The target is a DRBM domain-containing protein from Suillus.

Target sequence: MSRSNQANDATNALNNYLQSIGQSSALSWVDVRQGLTHQYVWTSTCRISGIPYGVGSGTHKHQARNVAASHALTALRSDQG

Starting nanobody binder, numbered sequentially along the chain: QVQLVESGGGLVQAGGSLRLSCAASGNISSITLVGWYRQTPGSQRELVATILDYRSSPAGNTNYVDSVKGRFTISGDNAKNTVYLQMSSLKPEDTAVYYCNLFNILLRGSGGENYWGQGTQVTVSS

The two are predicted to dock like this:
């Protein structure tokens, strides 16, 4: 359960949310890797129409993106209010 | 223009504990990744643990290398602009110079800036 399926849930939810509001093409990513040989950490920034909505980190890029997506979802849902 | 000062290193018996501190000052962006690295003579620096956005509450997203999971905890203190590494159940293999790294994430653009401290020695005797 802590593998790629669970790690993709927030990213999938973000994609679904953007699709539901007609903005599926607005999503983009900035991914940066830190560390040295064999021991890396990624940071990923989720942008919606060029505006940063969430940042995440993880030992794999998909994990970093999933954390970023979770933050972006929270921010987008707050903006709808 | 970020400066990092590590402290809290020293000599400790195996099984003991130490808390390292990394005090940050200067022009720190709103989002940062702070990490502890360690290095033994003849080796490259290796990652130990990271915390994303150490100034947020509750604790930011953290990551650990397998060799320290369950023994080390990284945390932040926004009021002191400081990141800690609480090290418990120390082993002789943890002996190293520990360095703090701060990555200022540039939210506009495609990267960031890295800053390093001078390091603090941790020696674990058997």
């Amino acid at each position: 359960m802590s593998r790629s399926n669970q790690a993709n849930d927030a990213t999938n939810a973000l994609n679904n949310y953007l699709q539901s509001i007609g903005q599926s093409s607005a999503l983009s990513w900035v991914d940066v890797r830190q560390g040295l040989t064999h021991q890396y950490v990624w940071t990923s920034t989720c942008r919606i129409s060029g505006i940063p909505y969430g940042v995440g980190s993880g030992t794999h890029k998909h994990q970093a993106r999933n954390v970023a997506a979770s933050h972006a979802l929270t921010a987008l849902r707050s903006d709808q209010g | 223009q970020v400066q990092l000062v590590e402290s809290g290193g020293g000599l400790v018996q195996a099984g003991g504990s130490l808390r390292l501190s990394c005090a940050a000052s200067g022009n720190i962006s709103s989002i940062t990744l702070v990490g502890w690295y360690r290095q033994t003579p003849g080796s490259q620096r290796e990652l130990v643990a990271t915390i994303l956005d150490y100034r947020s509450s509750p604790a930011g997203n953290t990551n650990y290398v397998d060799s320290v999971k369950g023994r080390f905890t990284i945390s932040g203190d926004n009021a002191k602009n400081t990141v800690y590494l609480q090290m418990s159940s120390l082993k002789p293999e943890d002996t190293a110079v520990y360095y703090c790294n701060l990555f200022n994430i540039l939210l506009r653009g495609s990267g960031g800036e890295n800053y390093w401290g001078q390091g603090t020695q941790v020696t674990v005797s058997s």

All structures and binding outcomes here are computed predictions, not assay measurements.

Problem: A variant of the binder combines Leu33→Pro, Arg108→Tyr, Ser110→Arg and Asn114→Ser. Leu33, in CDR1, packs against target Val41 and Thr43. In CDR3, Arg108 and Ser110 graze target Arg47 and Val30, and Asn114 hydrogen-bonds to target Gln34. How does it compare with the start?

Solution: It ranks worse, and the model cannot place it reliably. Proline may distort CDR1 and serine may fall short of target Gln34, but the four effects cannot be separated.

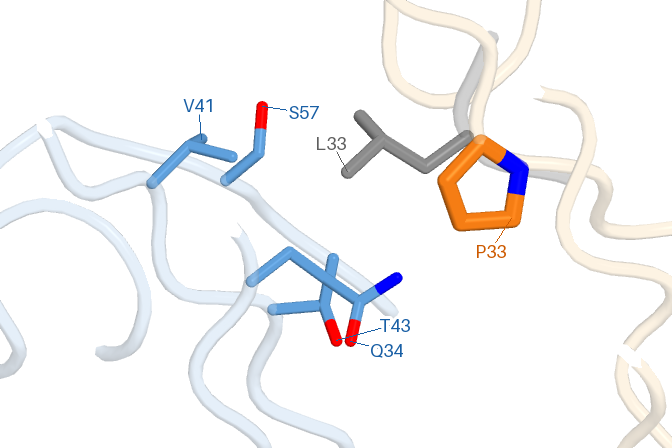
Leu33→Pro is overlaid on the earlier pose near target Val41 and Thr43, with the old side chain gray, the new one orange and target residues blue. Only one of the repeated predictions is pictured each time, with dashes for its possible hydrogen bonds; the text counts only contacts that most of the models share.

Problem: What does Leu33→Val do alone, shortening the binder side chain that meets target Val41 and Thr43?

Solution: The calculation disfavors it and finds no dependable binding position. Valine is also hydrophobic, but in these surroundings it may lack the reach to fill leucine's place.

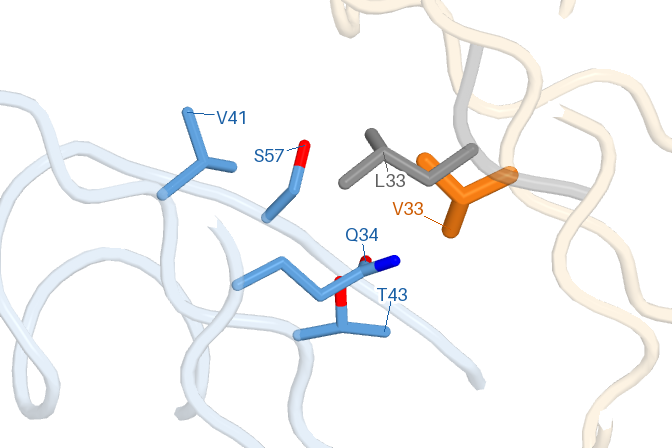
Leu33→Val is shown with target Gln34, Val41, Thr43 and Ser57.

Problem: Leu33→Val now comes with Arg55→Leu and Phe103→Gly. Binder Arg55, in CDR2, has no lasting contact, while Phe103, in CDR3, lies against target Val32 and Gln34. What happens?

Solution: The variant underperforms in silico, with an uncertain pose. Its two extra substitutions do not rescue Val33, and their own effects stay hidden.

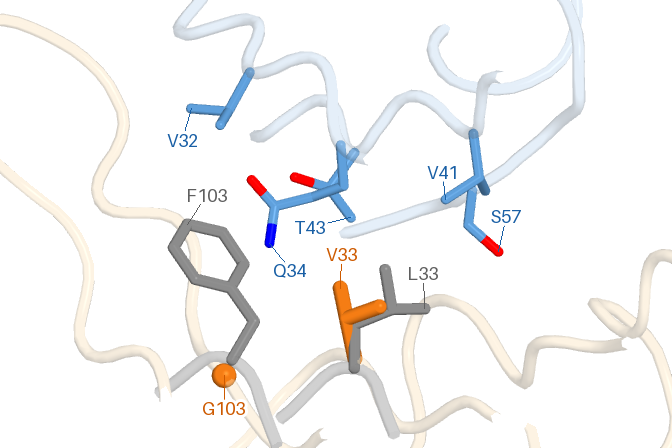
Leu33→Val and Phe103→Gly are overlaid on the earlier pose near target Val32, Gln34 and Val41.

Problem: Consider Leu33→Trp, Leu52→Asp and Leu107→Phe. Leu52, in CDR2, covers target Val55 and Gly56. Leu107, in CDR3, touches target Pro52, and its backbone hydrogen-bonds to target Arg47. How does replacing these leucines fare?

Solution: It is predicted to be harmful, leaving no clear docking arrangement. Aspartate would put a charge against a nonpolar patch, and the aromatic rings may crowd their sites.

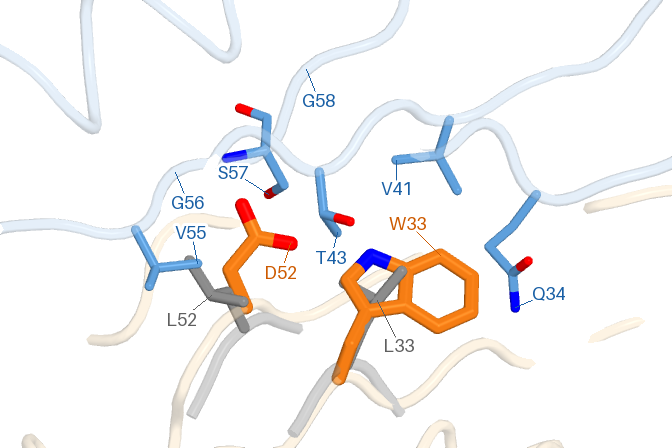
Leu33→Trp and Leu52→Asp are overlaid on the earlier pose near target Val41, Thr43 and Val55.

Problem: Leu33→Trp is joined by Asn101→Arg, Gly109→Asp and Gly111→Ile in CDR3. Asn101 brushes target Gln34, Gly109 makes a backbone hydrogen bond to target Arg47, and Gly111 skims target Val30 and Val32. Where does this variant rank?

Solution: It ranks worse, and its placement is unresolved. Every substitution adds bulk, so crowding is plausible, though no single position can be blamed.

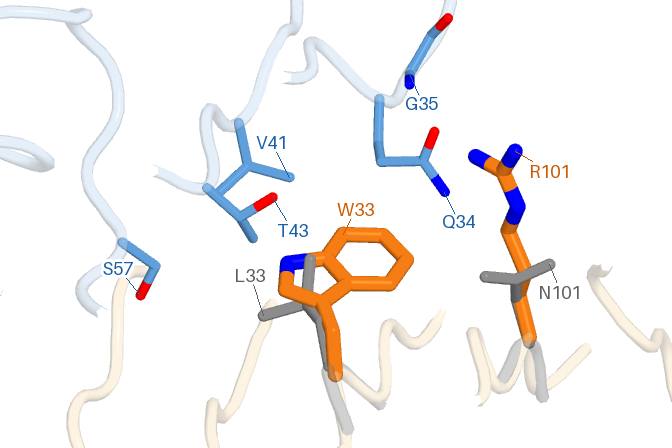
Leu33→Trp and Asn101→Arg are overlaid on the earlier pose near target Gln34, Val41 and Thr43.

Problem: Asn101→Lys, Leu107→Gln and Ser110→Leu alter only CDR3, at positions near target Gln34, Pro52 and Val30 respectively. What is the result?

Solution: The variant is disfavored, and no trustworthy complex emerges. Polar glutamine may be a poor replacement for leucine's hydrophobic contact, although either companion could also be responsible.

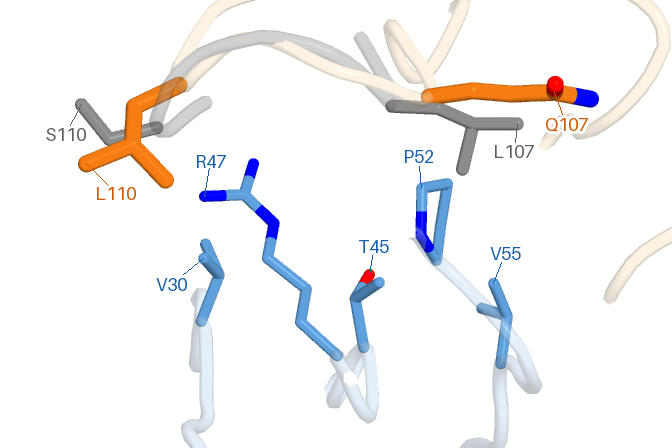
Leu107→Gln and Ser110→Leu are overlaid on the earlier pose near target Val30, Arg47 and Pro52.

Problem: Take Leu52→Lys, Phe103→Ile, Gly109→Trp and Gly111→Val. The old Leu52 rests on target Val55 and Gly56, Phe103 on target Val32 and Gln34, and the glycines lie by target Arg47, Val30 and Val32. What does the model predict?

Solution: This combination underperforms, without a settled pose. As with aspartate earlier, a charge at binder position 52 may suit the nonpolar target Val55 poorly, but other substitutions again cloud the test.

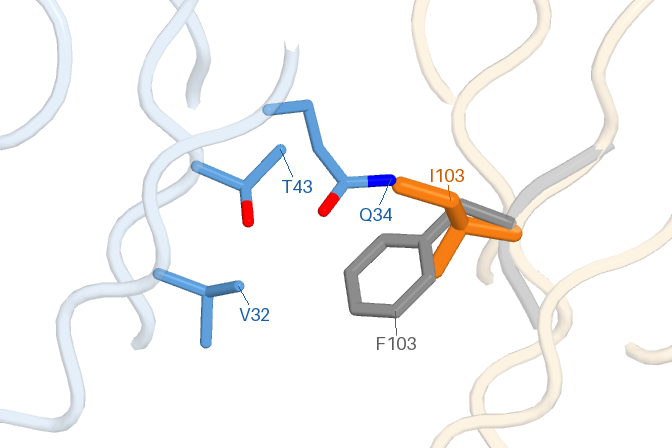
Phe103→Ile is overlaid on the earlier pose near target Val32, Gln34 and Thr43.

Problem: Leu107→Trp, Gly109→Asn and Ser110→Thr change the stretch of CDR3 that hydrogen-bonds to target Arg47 and touches target Pro52 and Val30. How does the variant do?

Solution: It ranks worse and cannot be docked with confidence. Tryptophan may be too large for the space leucine occupies. The starting design remains the current lead.

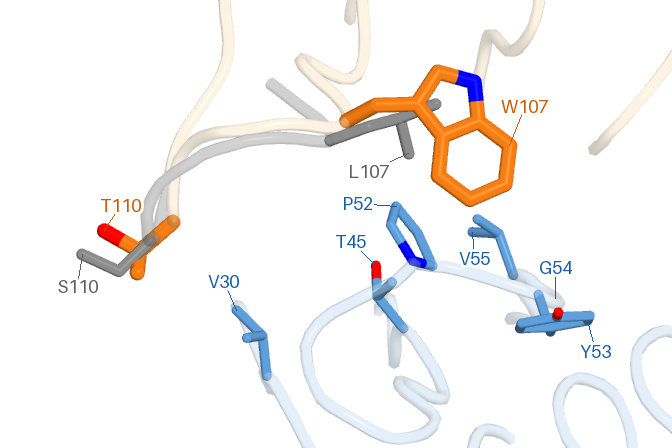
Leu107→Trp and Ser110→Thr are shown with target Val30, Thr45 and Pro52.

Problem: Leu33→Val, at the contact with target Val41 and Thr43, is combined with Tyr54→Gln, Arg108→Glu and Gly111→Arg. Tyr54, in CDR2, has no stable contact. Arg108 grazes target Arg47, and Gly111 grazes target Val30 and Val32. What follows?

Solution: The variant outperforms the start in silico and becomes the current lead, carrying all four substitutions forward. Val33 now packs against target Gln34 and Thr43, and Gln54 reaches target Val55. Glu108 holds no steady contact, so there is no evidence of a salt bridge, and Arg111 only brushes target Val32.

Elsewhere, binder Asn101 gains a hydrogen bond to target Gln34, the Leu47 backbone gains one to target Gln39, and Leu107 meets target Val30. Binder Leu47 and Thr50 lose their packing on target Val41, as does Asn63 on target Gly58. Since Val33 is disfavored alone, the gain evidently depends on one or more of its companions, perhaps through a small resettling of the interface.

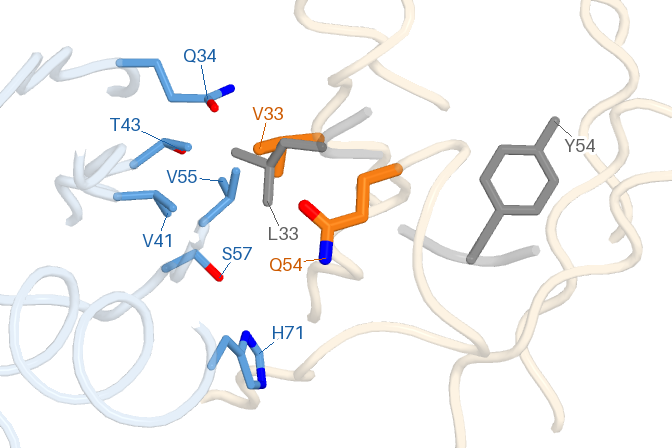
Leu33→Val and Tyr54→Gln are shown with target Gln34, Thr43 and Val55.

Problem: Gly112, in CDR3 of the current lead, makes only glancing contact with target Val32. What does Gly112→Thr do?

Solution: It is predicted to be helpful and is kept. Thr112 packs against target Val32, while binder Asn63 regains target Gly58 and Gln54 leaves target Val55. This single substitution earns the credit, probably because a small branched side chain covers hydrophobic surface that glycine cannot. It may also steady the loop.

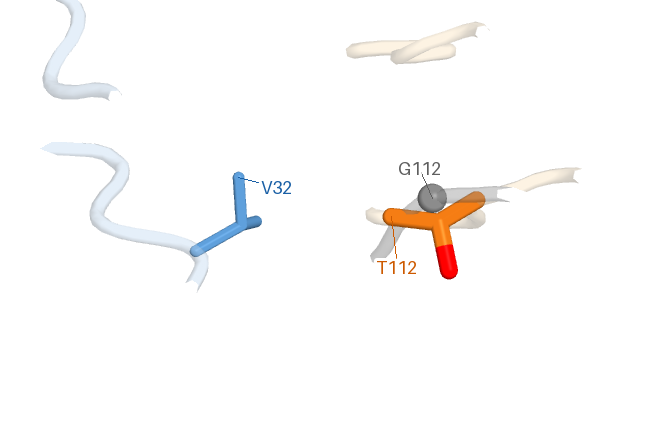
Gly112→Thr is shown with target Val32.

Problem: Leu52→Ile, Pro58→Ala, Ile105→Val and Thr112→Val are all modest changes. In CDR2, Leu52 contacts target Val55 and Gly56, and Pro58 contacts target His71. In CDR3, Ile105 contacts target Val32 and Thr43, and Thr112 also meets that valine. How do they fare together?

Solution: The variant ranks far worse, and the model loses confidence in its position. These sites may need particular shapes as well as hydrophobicity, and losing proline could loosen CDR2.

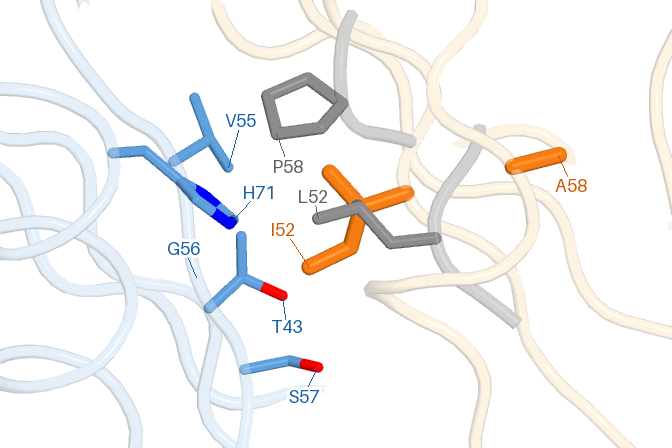
Leu52→Ile and Pro58→Ala are shown with target Val55, Gly56 and His71.

Problem: Next come Phe103→Gly, Leu107→Ile and Gly109→Thr. In the current lead, Phe103 packs against target Val32 and Gln34, Leu107 against target Val30, Thr45 and Pro52, and Gly109 has no persistent contact. What is the outcome?

Solution: The calculation favors this variant, which becomes the current lead with all three substitutions. The pose shifts. Gly103 just skims target Gln34, Ile107 keeps only target Thr45, and Thr109 has no regular partner. The binder's Val33 backbone gains a hydrogen bond to target Gln34, Gln54 returns to target Val55, and Ala59 meets target His71. Binder Asn61 loses packing on target Ser57, and Asn63 loses a hydrogen bond to that serine and its packing on target Gly58.

Removing the phenyl ring may let CDR1 settle against target Gln34. Gly103 also appears in an earlier disfavored variant, so the gain belongs to this combination.

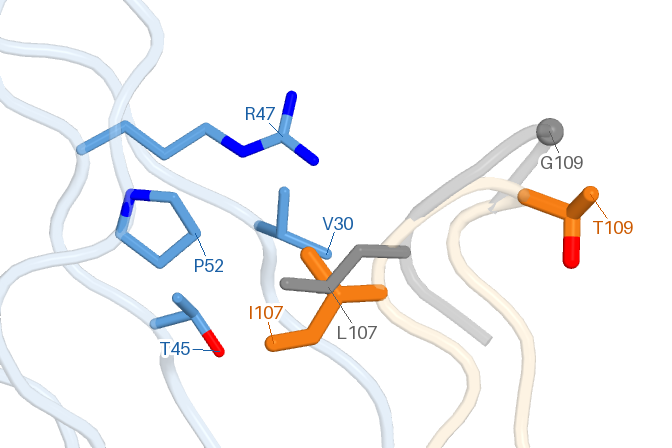
Leu107→Ile and Gly109→Thr are shown with target Val30, Thr45, Arg47 and Pro52.

Problem: Suppose Asn101→Asp, Ile105→Leu, Ile107→Val and Ser110→Asn are made together. Asn101 hydrogen-bonds to target Gln34, Ile105 packs against target Val32 and Thr43, Ile107 sits on target Thr45, and Ser110 brushes target Val30 and Val32. How does the variant rank?

Solution: It underperforms by a wide margin, with no reliable pose. Aspartate removes a hydrogen-bond donor and adds charge, while the isoleucine replacements alter the packing shape. Any of these could contribute.

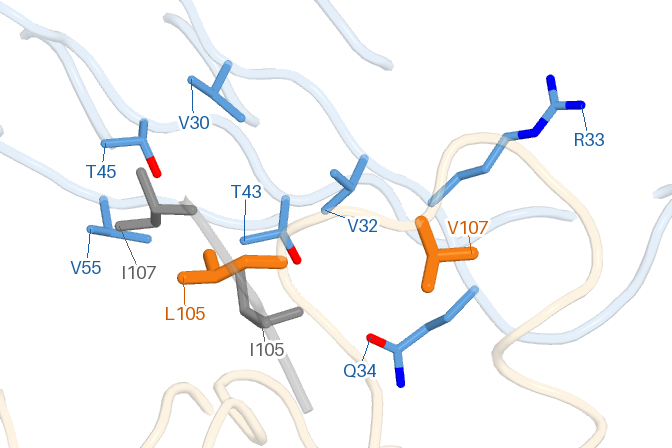
Ile105→Leu and Ile107→Val are overlaid on the earlier pose near target Val32, Thr43 and Thr45.

Problem: Binder Ser110 only lightly touches target Val30 and Val32. What does Ser110→Pro do alone?

Solution: It is strongly disfavored, and the binding arrangement becomes uncertain. So light a contact hardly explains this. Proline restricts the backbone and lacks an amide hydrogen, which may disrupt the shape of CDR3.

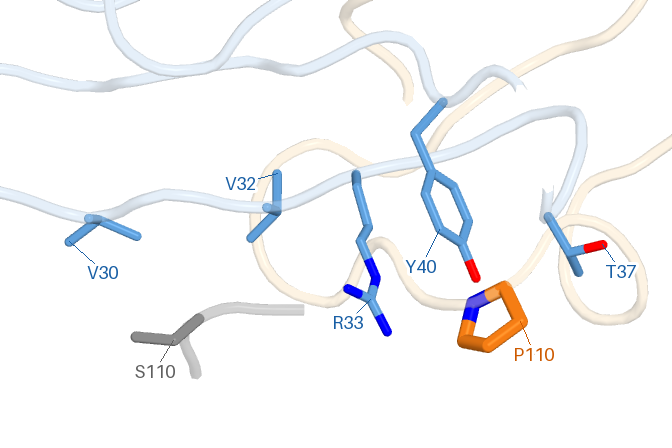
Ser110→Pro is overlaid on the earlier pose near target Val30 and Val32.

Problem: Asn104, in CDR3, has no sustained contact with the target. What happens when Asn104→Gln lengthens it by one carbon?

Solution: The variant ranks far worse. Gln104 likewise stays off the target, while binder Arg45 gains a backbone hydrogen bond to target His38 and Ile107 gains packing on target Val30. These contacts do not explain the drop. Asparagine may support the loop from within.

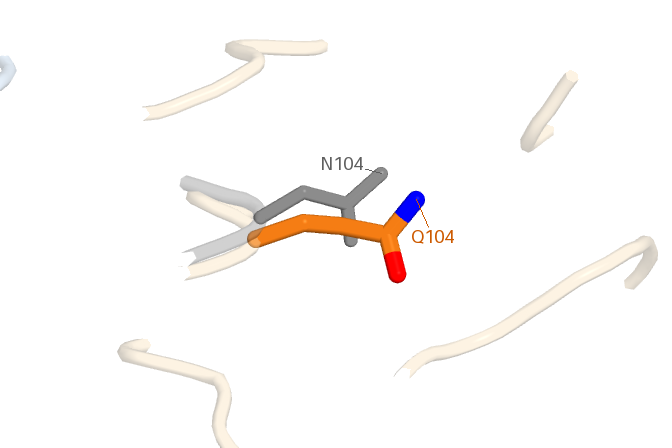
Asn104→Gln is shown, with no target residue close enough to draw.

Problem: A variant combines Thr50→Ser, Asn101→Gly, Ile107→Arg and Asn114→Ser. Thr50, in CDR2, packs against target Val41, and Ile107 against target Thr45. Asn101 hydrogen-bonds to target Gln34, which Asn114 also touches. How does it fare?

Solution: It is predicted to be very harmful, and no convincing pose remains. Trimming both asparagines probably strips support from target Gln34, though the lost methyl at position 50 and the new charge at 107 may matter too.

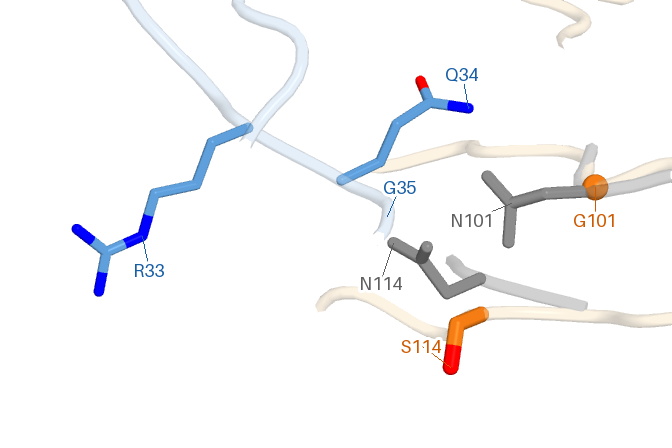
Asn114→Ser and Asn101→Gly are overlaid on the earlier pose near target Arg33, Gln34 and Gly35.

The best design overall carries Leu33→Val, Tyr54→Gln, Phe103→Gly, Leu107→Ile, Arg108→Glu, Gly109→Thr, Gly111→Arg and Gly112→Thr. It ranks far better than the start, and its predicted interface is confident.

Final binder sequence: QVQLVESGGGLVQAGGSLRLSCAASGNISSITVVGWYRQTPGSQRELVATILDQRSSPAGNTNYVDSVKGRFTISGDNAKNTVYLQMSSLKPEDTAVYYCNLGNILIETSRTENYWGQGTQVTVSS

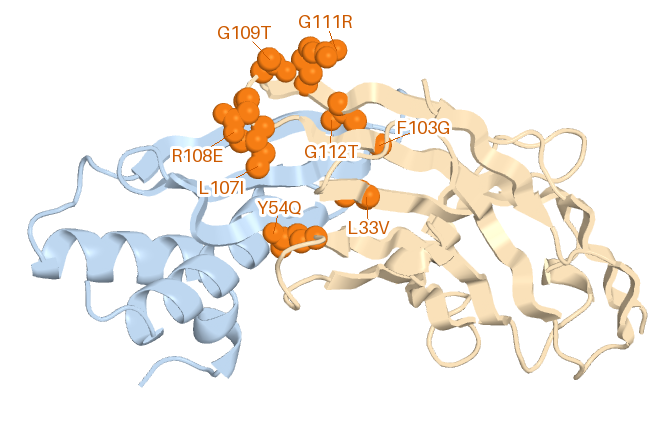
The final complex shows the target in pale blue, the binder in pale orange and the changed side chains as orange spheres.

The predictions favor a binder that covers the target's strands with compact nonpolar side chains. Binder Val33 and Ile105 meet target Thr43, with Ile105 also on target Val32 and Ile107 on target Thr45. Binder Leu47 and Thr50 cover target Val41, and Ile31, Leu52 and Gln54 gather around target Val55. In the framework, Tyr37, Arg45 and Trp116 rest on target Leu36.

Polar partners are favored at two sites. Target Gln34 hydrogen-bonds with binder Asn101 and the Val33 backbone, and is flanked by Asn114 and Thr112, the one substitution that helps when tested alone. Target Ser57 hydrogen-bonds with binder Asn61 and Asn63.

The clearest things to avoid are proline at binder position 110, glutamine at 104, and valine at 33 without its accompanying changes. Combined variants also argue, less firmly, against charge at 52, aromatic bulk at 33 or 107, and replacing Asn101 or Ile105.